The target is Cyanophage baseplate Pam3 plug gp18 domain-containing protein, from Clostridium.

Target sequence: MYIIPLTPSPNQTFTSTIPVNGKKLKLFFFLRYNTEQKCWQMDISDSNKNYLVCSIPLVCGCNILEQYDYLNIGSAYIVKADTNILDTKPNEYNLGDKFILAWGDNE

Starting nanobody sequence: QVQLVESGGGLVQAGGSLRLSCAASGFNLRNSAMAWYRQAPGKQRELVAAIFPSGSTNYADFVKGRFTISRGNAKNTVYLQMNSLSVEDTAVYYCATILADESGDFYMYWGQGTQVTVSS

Computed backbone of the complex, before any changes:
Amino acid sequence: MYIIPLTPSPNQTFTSTIPVNGKKLKLFFFLRYNTEQKCWQMDISDSNKNYLVCSIPLVCGCNILEQYDYLNIGSAYIVKADTNILDTKPNEYNLGDKFILAWGDNE
Amino acid sequence: QVQLVESGGGLVQAGGSLRLSCAASGFNLRNSAMAWYRQAPGKQRELVAAIFPSGSTNYADFVKGRFTISRGNAKNTVYLQMNSLSVEDTAVYYCATILADESGDFYMYWGQGTQVTVSS
């Protein structure tokens, strides 16, 4: 699994080259905080600026890429940094600190 | 209780080899993704290698074919064979995994680390 470093900076864009499925995959990320739903949302595009995933919520307890298995871009989980964390999802201040984005191979 | 214990670190000359071990307890590593990370002084932890339940592996670019991750499921242990070491490989090496609790939340677990020092 590969950890993608995040900060709680809304409307952030960045690129990451992720080791997934035995390859290096360069992906472009856009993260925003949705104040009405009180959740972070993420868009993913490829190096040709084709959108692969739009408005995926950053939630715990599941592979947030499960329904995108056909894209072969891996699996992703929001992971709590330790067992003492009571928050149920990342808020606008603790993304990247208490809640970590972990990336793995397709399941 | 979940525990990861690294061993096999030490002092080695440049060009030499080391084999790190990570003994896992409290879970069956055959069903978990396992990874090696490293951290040099003043730097952030960085991925070295990962192995998944399928047996698929991933390596950081700086590895350049020099390291191999593997696991012994019967010993509940993951290994990192490190060859052709250079001074730039000097760091504390950590074993890591991600496990779900009964509620389905995923948590990151780390070992305590083992020091690798490469002298020129």

All structures and binding outcomes here are computed predictions, and none was measured.

Round 1. How does S to L at binder position 56 (numbered sequentially along the chain) look for binding?

Result: Poor; predicted binding deteriorates sharply. In CDR2, S56 hydrogen-bonds to target D105. Leucine cannot make that bond and would put a greasy group beside a charge, which may be why the variant has no reliable placement. The starting design remains the current lead.

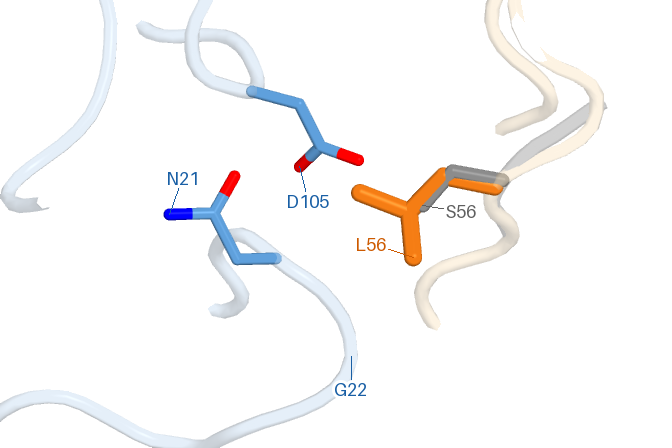
S to L at position 56, overlaid on the earlier pose near target N21, G22 and D105, with the old side chain gray, the new one orange and target residues blue. Throughout, dashed lines are the polar contacts of just the one model drawn; the text counts only contacts that most of the models share.

Round 2. Do Y to F at position 59 and F to P at position 106 compromise binding?

Result: Yes, predicted binding is severely compromised. Y59 bonds to target K24 through its backbone, which phenylalanine could also do. F106, in CDR3, rests against target G61 and Y77 and shares a backbone hydrogen bond with K80. Proline lacks both the aromatic ring and a backbone NH, making it the likelier cause, though neither mutation is tested alone and no clear pose emerges.

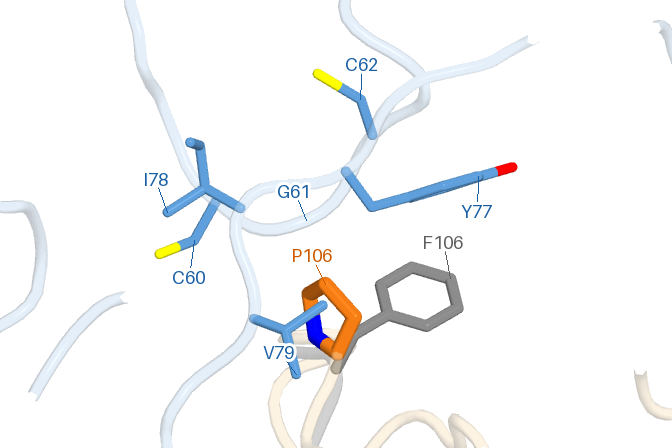
F to P at position 106, overlaid on the earlier pose near target G61, Y77 and V79.

Round 3. Does binding rise after F to W at position 106 and Y to T at position 107?

Result: No, it is predicted to fall steeply. Tryptophan adds bulk beside target G61 and Y77, while threonine removes the ring that lies against target K80, D82 and T83. Either could explain why the variant finds no convincing fit.

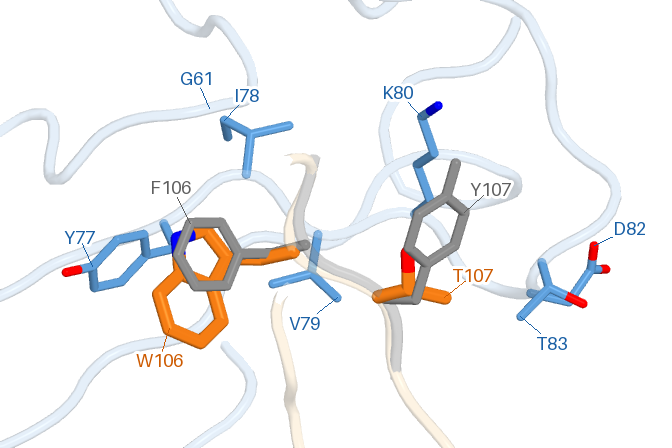
F to W at position 106 and Y to T at position 107, with target G61, Y77, K80, D82 and T83.

Round 4. Weaker or stronger: the binder with N to Q at position 58 and F to Y at position 106?

Result: Stronger, by prediction, and this becomes the current lead. N58 bonds to target D105 and the backbone of P19 and G22. In the variant the binder shifts, and Q58 instead lies against target Y2 and I3, bonding to the I3 backbone. Y106 keeps target Y77 and the K80 bond, trading G61 for V79.

Elsewhere, binder Y37 loses its hold on target M1 and I3, while binder L47, F52 and M108 gain target I3, Y2 and A81, respectively. The benefit may come from this whole rearrangement, and neither mutation can take sole credit.

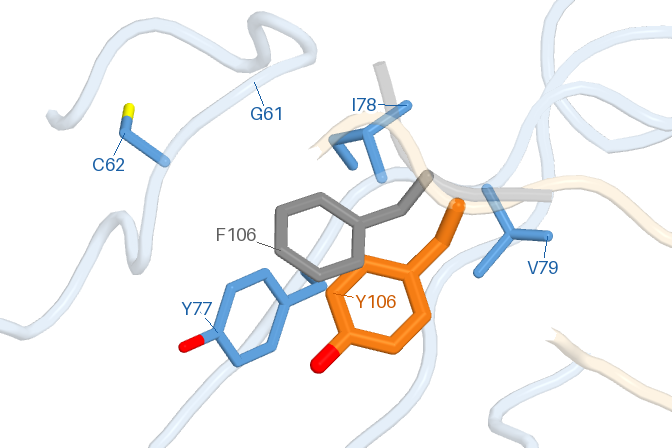
F to Y at position 106, with target G61, Y77 and V79.

Round 5. Does the variant with I to F at position 98 lose affinity for the target?

Result: Yes, predicted affinity drops. I98 touches target V79, and phenylalanine reaches I3 as well. The added contact does not explain the loss; perhaps the rigid ring suits this space less well.

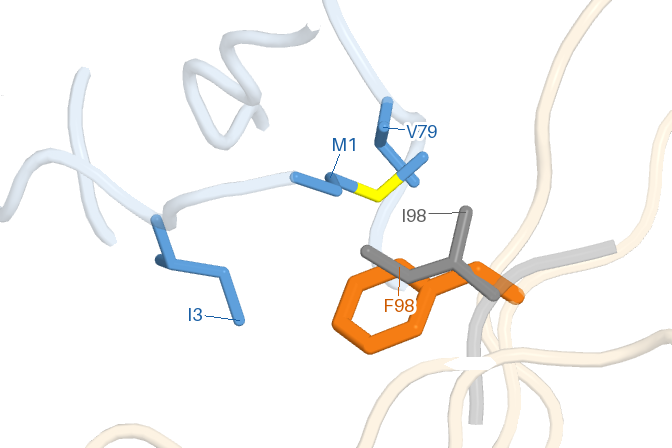
I to F at position 98, with target M1, I3 and V79.

Round 6. How do I to R at position 98 and D to P at position 105 look for binding?

Result: Poor; modelled binding deteriorates greatly, with no dependable pose. Arginine brings a charge to hydrophobic target V79. Proline removes binder D105's salt bridge to target K80 and its hydrogen bond to the G61 backbone. Both changes are plausible causes.

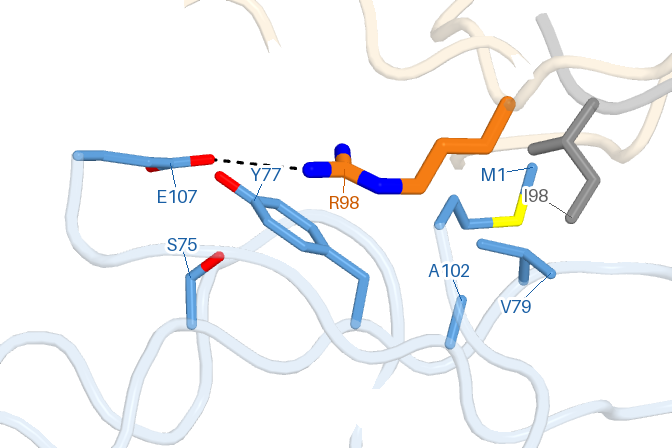
I to R at position 98, with target M1, Y77, V79 and E107.

Round 7. Do F to L at position 52 and Y to R at position 106 compromise binding?

Result: No, predicted binding is intact but no better, so the current lead stays. L52 covers target M1 and Y2 as phenylalanine does. R106 retains target Y77, V79 and the backbone bond to K80, possibly with its hydrocarbon stem standing in for the ring. Binder M108 also picks up target V79.

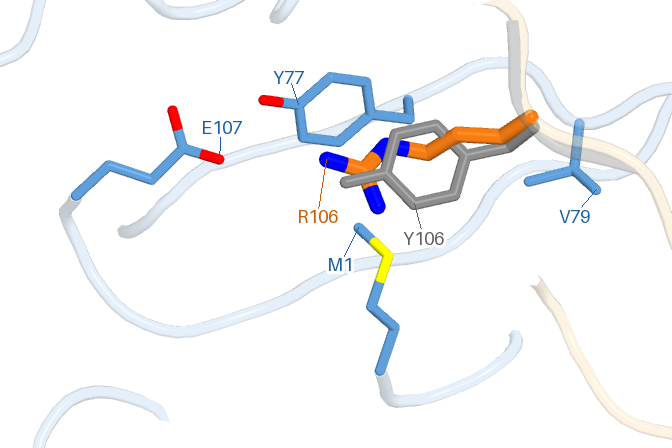
Y to R at position 106, with target M1, Y77, V79 and E107.

Round 8. Does binding rise after F to W at position 52?

Result: No, computed binding stays about flat. Tryptophan keeps target M1 and Y2, reaches I3 and hydrogen-bonds to the M1 backbone. The cost of fitting a larger ring may offset these additions, and the mutation is not kept.

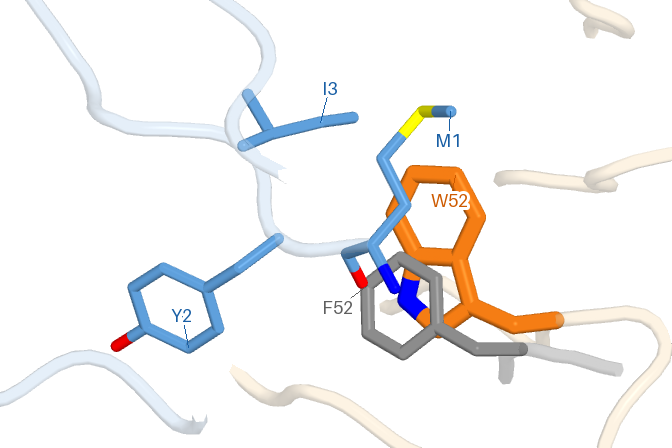
F to W at position 52, with target M1, Y2 and I3.

Round 9. Weaker or stronger: the binder with Y to K at position 106?

Result: Weaker, by prediction. Lysine preserves the contacts with target Y77, V79 and K80, while target I3 loses packing from binder Q58 and gains it from Y37. Charge alone seems an unlikely cause, since arginine is tolerated in round 7; slender lysine may cover this patch less well.

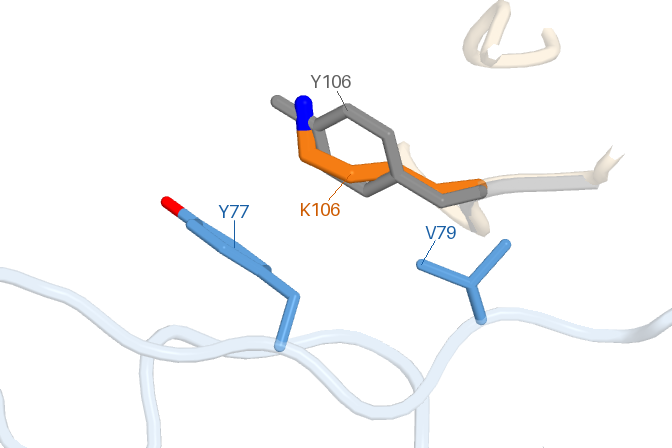
Y to K at position 106, with target Y77 and V79.

Round 10. Does the variant with D to W at position 105 lose affinity for the target?

Result: No, predicted affinity is preserved. The salt bridge to target K80 and the hydrogen bond to G61 give way to packing against target C60, G61, K80 and T88. Broad surface contact apparently makes up for the polar bonds, but with no gain the current lead keeps aspartate.

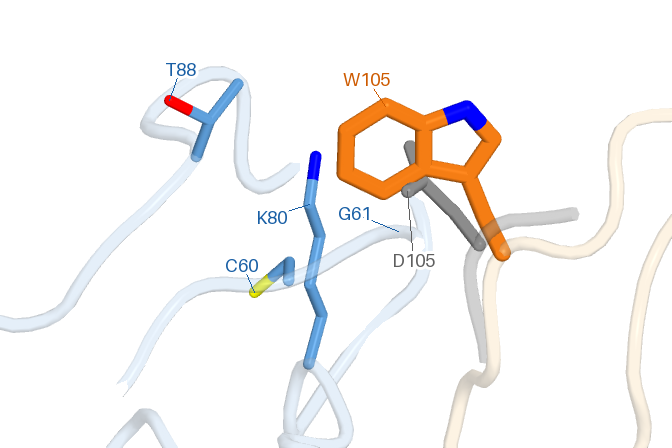
D to W at position 105, with target C60, G61, K80 and T88.

Round 11. How does Y to T at position 109 look for binding?

Result: Poor; predicted binding deteriorates sharply. Y109 leans on target T83, whereas threonine, probably too short, makes no lasting contact. A new contact between binder M108 and target V79 does not compensate.

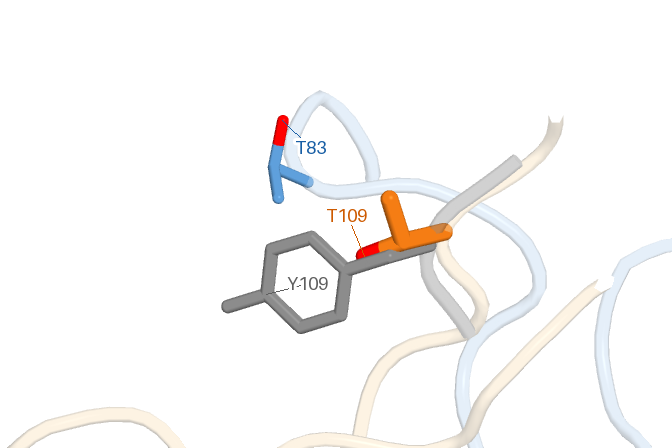
Y to T at position 109, with target T83.

Round 12. Does Y to L at position 106 compromise binding?

Result: No, modelled binding is about the same. Leucine maintains the packing against target Y77 and V79 and the backbone bond to K80, suggesting that an aromatic ring is optional here. The current lead retains tyrosine.

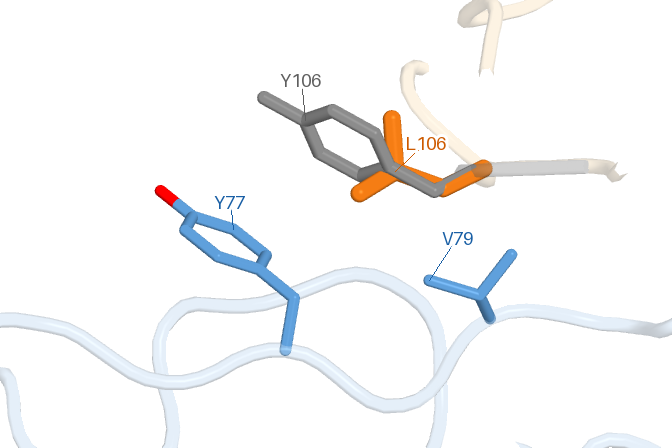
Y to L at position 106, with target Y77 and V79.

Round 13. Does binding rise after I to V at position 98?

Result: No, it is predicted to fall steeply. Valine, one carbon smaller, still touches target V79 and adds M1, so the contacts do not account for the drop. Together with round 5, this suggests a site sensitive to exact size and shape.

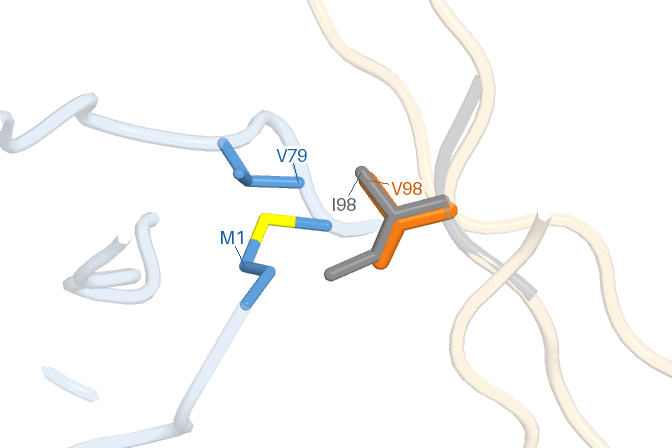
I to V at position 98, with target M1 and V79.

Round 14. Weaker or stronger: the binder with Y to V at position 106 and M to K at position 108?

Result: Much weaker, by prediction, with no settled pose. Both original residues make backbone bonds to target K80, and M108 nestles against target A81 and I100. Lysine would bring a charge to that nonpolar spot, while valine has less reach toward target Y77 and V79. Their effects cannot be separated.

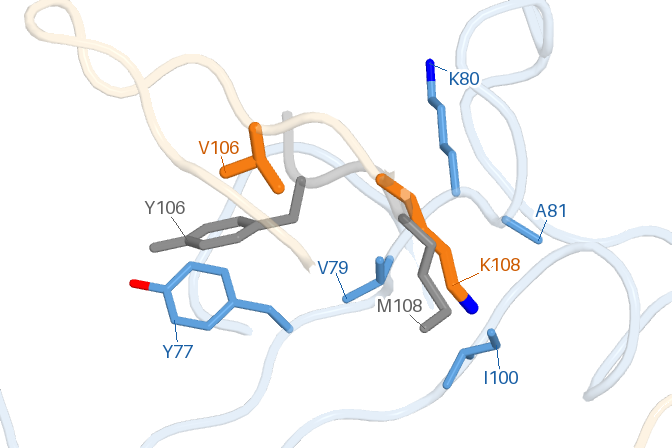
Y to V at position 106 and M to K at position 108, overlaid on the earlier pose near target Y77, V79, K80, A81 and I100.

Round 15. Does the variant with A to T at position 33 lose affinity for the target?

Result: No, it gains greatly in predicted affinity and becomes the current lead. A33, in CDR1, only grazes target M1. Threonine adds a hydroxyl and hydrogen-bonds to the M1 backbone, which probably helps anchor the target's N-terminus.

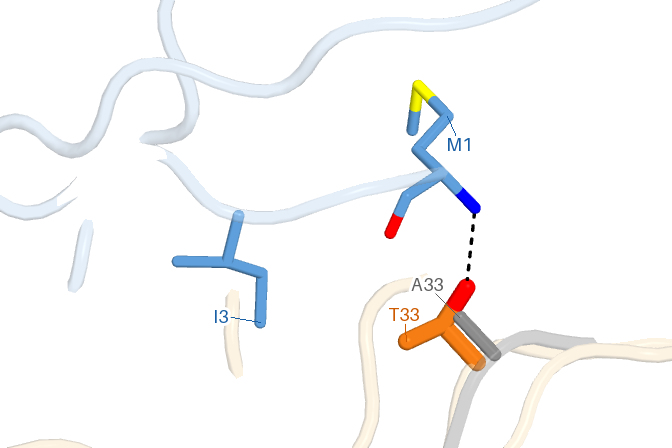
A to T at position 33, with target M1 and I3.

Round 16. How do Y to N at position 107 and M to H at position 108 look for binding?

Result: Poor; computed binding deteriorates greatly, and the placement becomes uncertain. Y107 lies along target K80 and T83, while M108 meets A81 and I100 and bonds to the K80 backbone. Two more polar side chains probably disrupt this packing, though either might dominate.

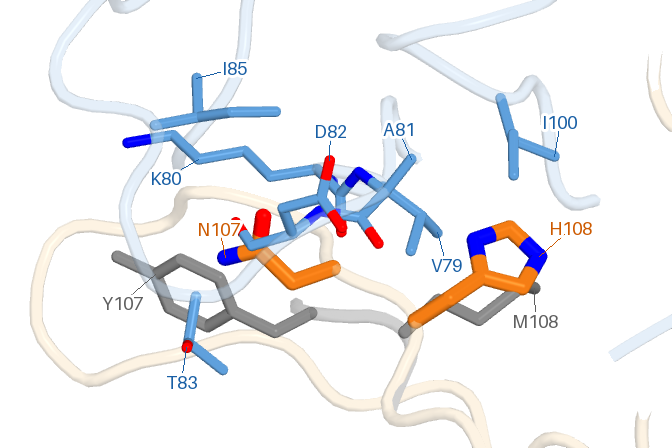
Y to N at position 107 and M to H at position 108, overlaid on the earlier pose near target K80, A81, T83 and I100.

Round 17. Does F to L at position 52, on its own, compromise binding?

Result: It doesn't; it strengthens predicted binding and joins the current lead. Leucine keeps target M1 and Y2, and binder T33 now also packs against M1, perhaps because the smaller neighbour leaves room. The same mutation brings no net gain in round 7, but that variant lacks T33 and carries R106, and either difference could matter.

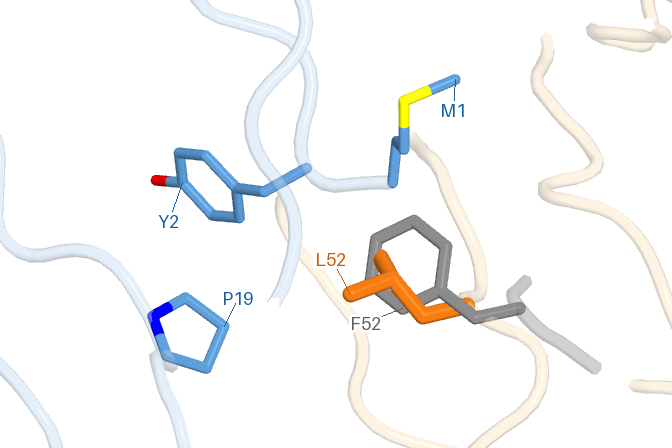
F to L at position 52, with target M1, Y2 and P19.

Round 18. Does binding rise after L to Y at position 52?

Result: No, predicted binding falls. Tyrosine retains target M1 and Y2 and adds a hydrogen bond to the I3 backbone. However, binder T33 stops packing against target M1, and binder Q58 against I3, so the ring seems to cost its neighbours more than it contributes.

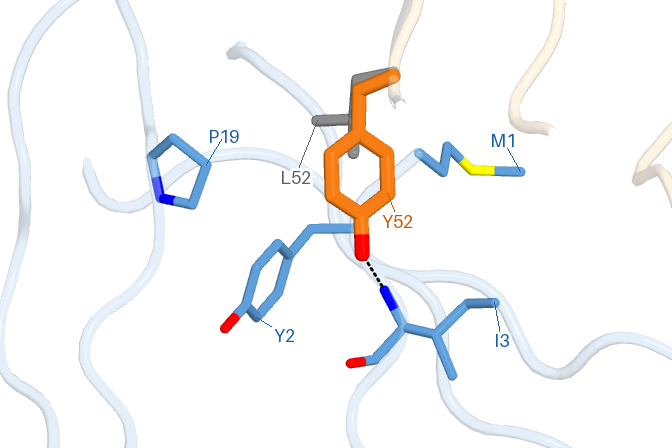
L to Y at position 52, with target M1, Y2, I3 and P19.

The best design overall comes from round 17 and carries A to T at position 33, F to L at position 52, N to Q at position 58 and F to Y at position 106. Its interface is confidently modelled, and its predicted binding is far better than that of the starting design.

Final sequence: QVQLVESGGGLVQAGGSLRLSCAASGFNLRNSTMAWYRQAPGKQRELVAAILPSGSTQYADFVKGRFTISRGNAKNTVYLQMNSLSVEDTAVYYCATILADESGDYYMYWGQGTQVTVSS

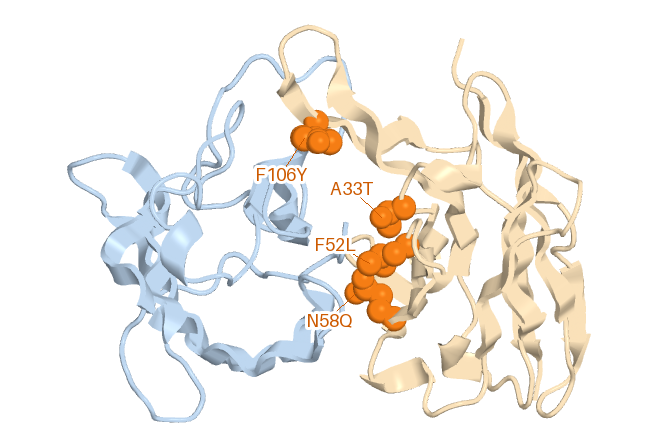
The whole final complex, with the target pale blue, the binder pale orange and the side chains that differ from the start as orange spheres.

The predictions favor a binder that holds two parts of this target. At the target's N-terminus, M1 to I3, they favor polar side chains that bond to its backbone, binder T33 and Q58, beside nonpolar L47 and L52. Larger rings at position 52 add hydrogen bonds without improving predicted binding.

Along target Y77 to T83, they favor backbone bonds from binder positions 106 and 108 to target K80, supported by packing from isoleucine at 98, methionine at 108 and tyrosines at 107 and 109. Position 106 accepts tyrosine or leucine, and position 105 aspartate or tryptophan.

They argue against resizing I98, shortening Y109, placing lysine at 106 or, in the starting pose, placing leucine at 56. Prolines in CDR3 and polar or charged replacements at 98, 107 and 108 also look unfavorable, although that evidence comes only from paired mutations.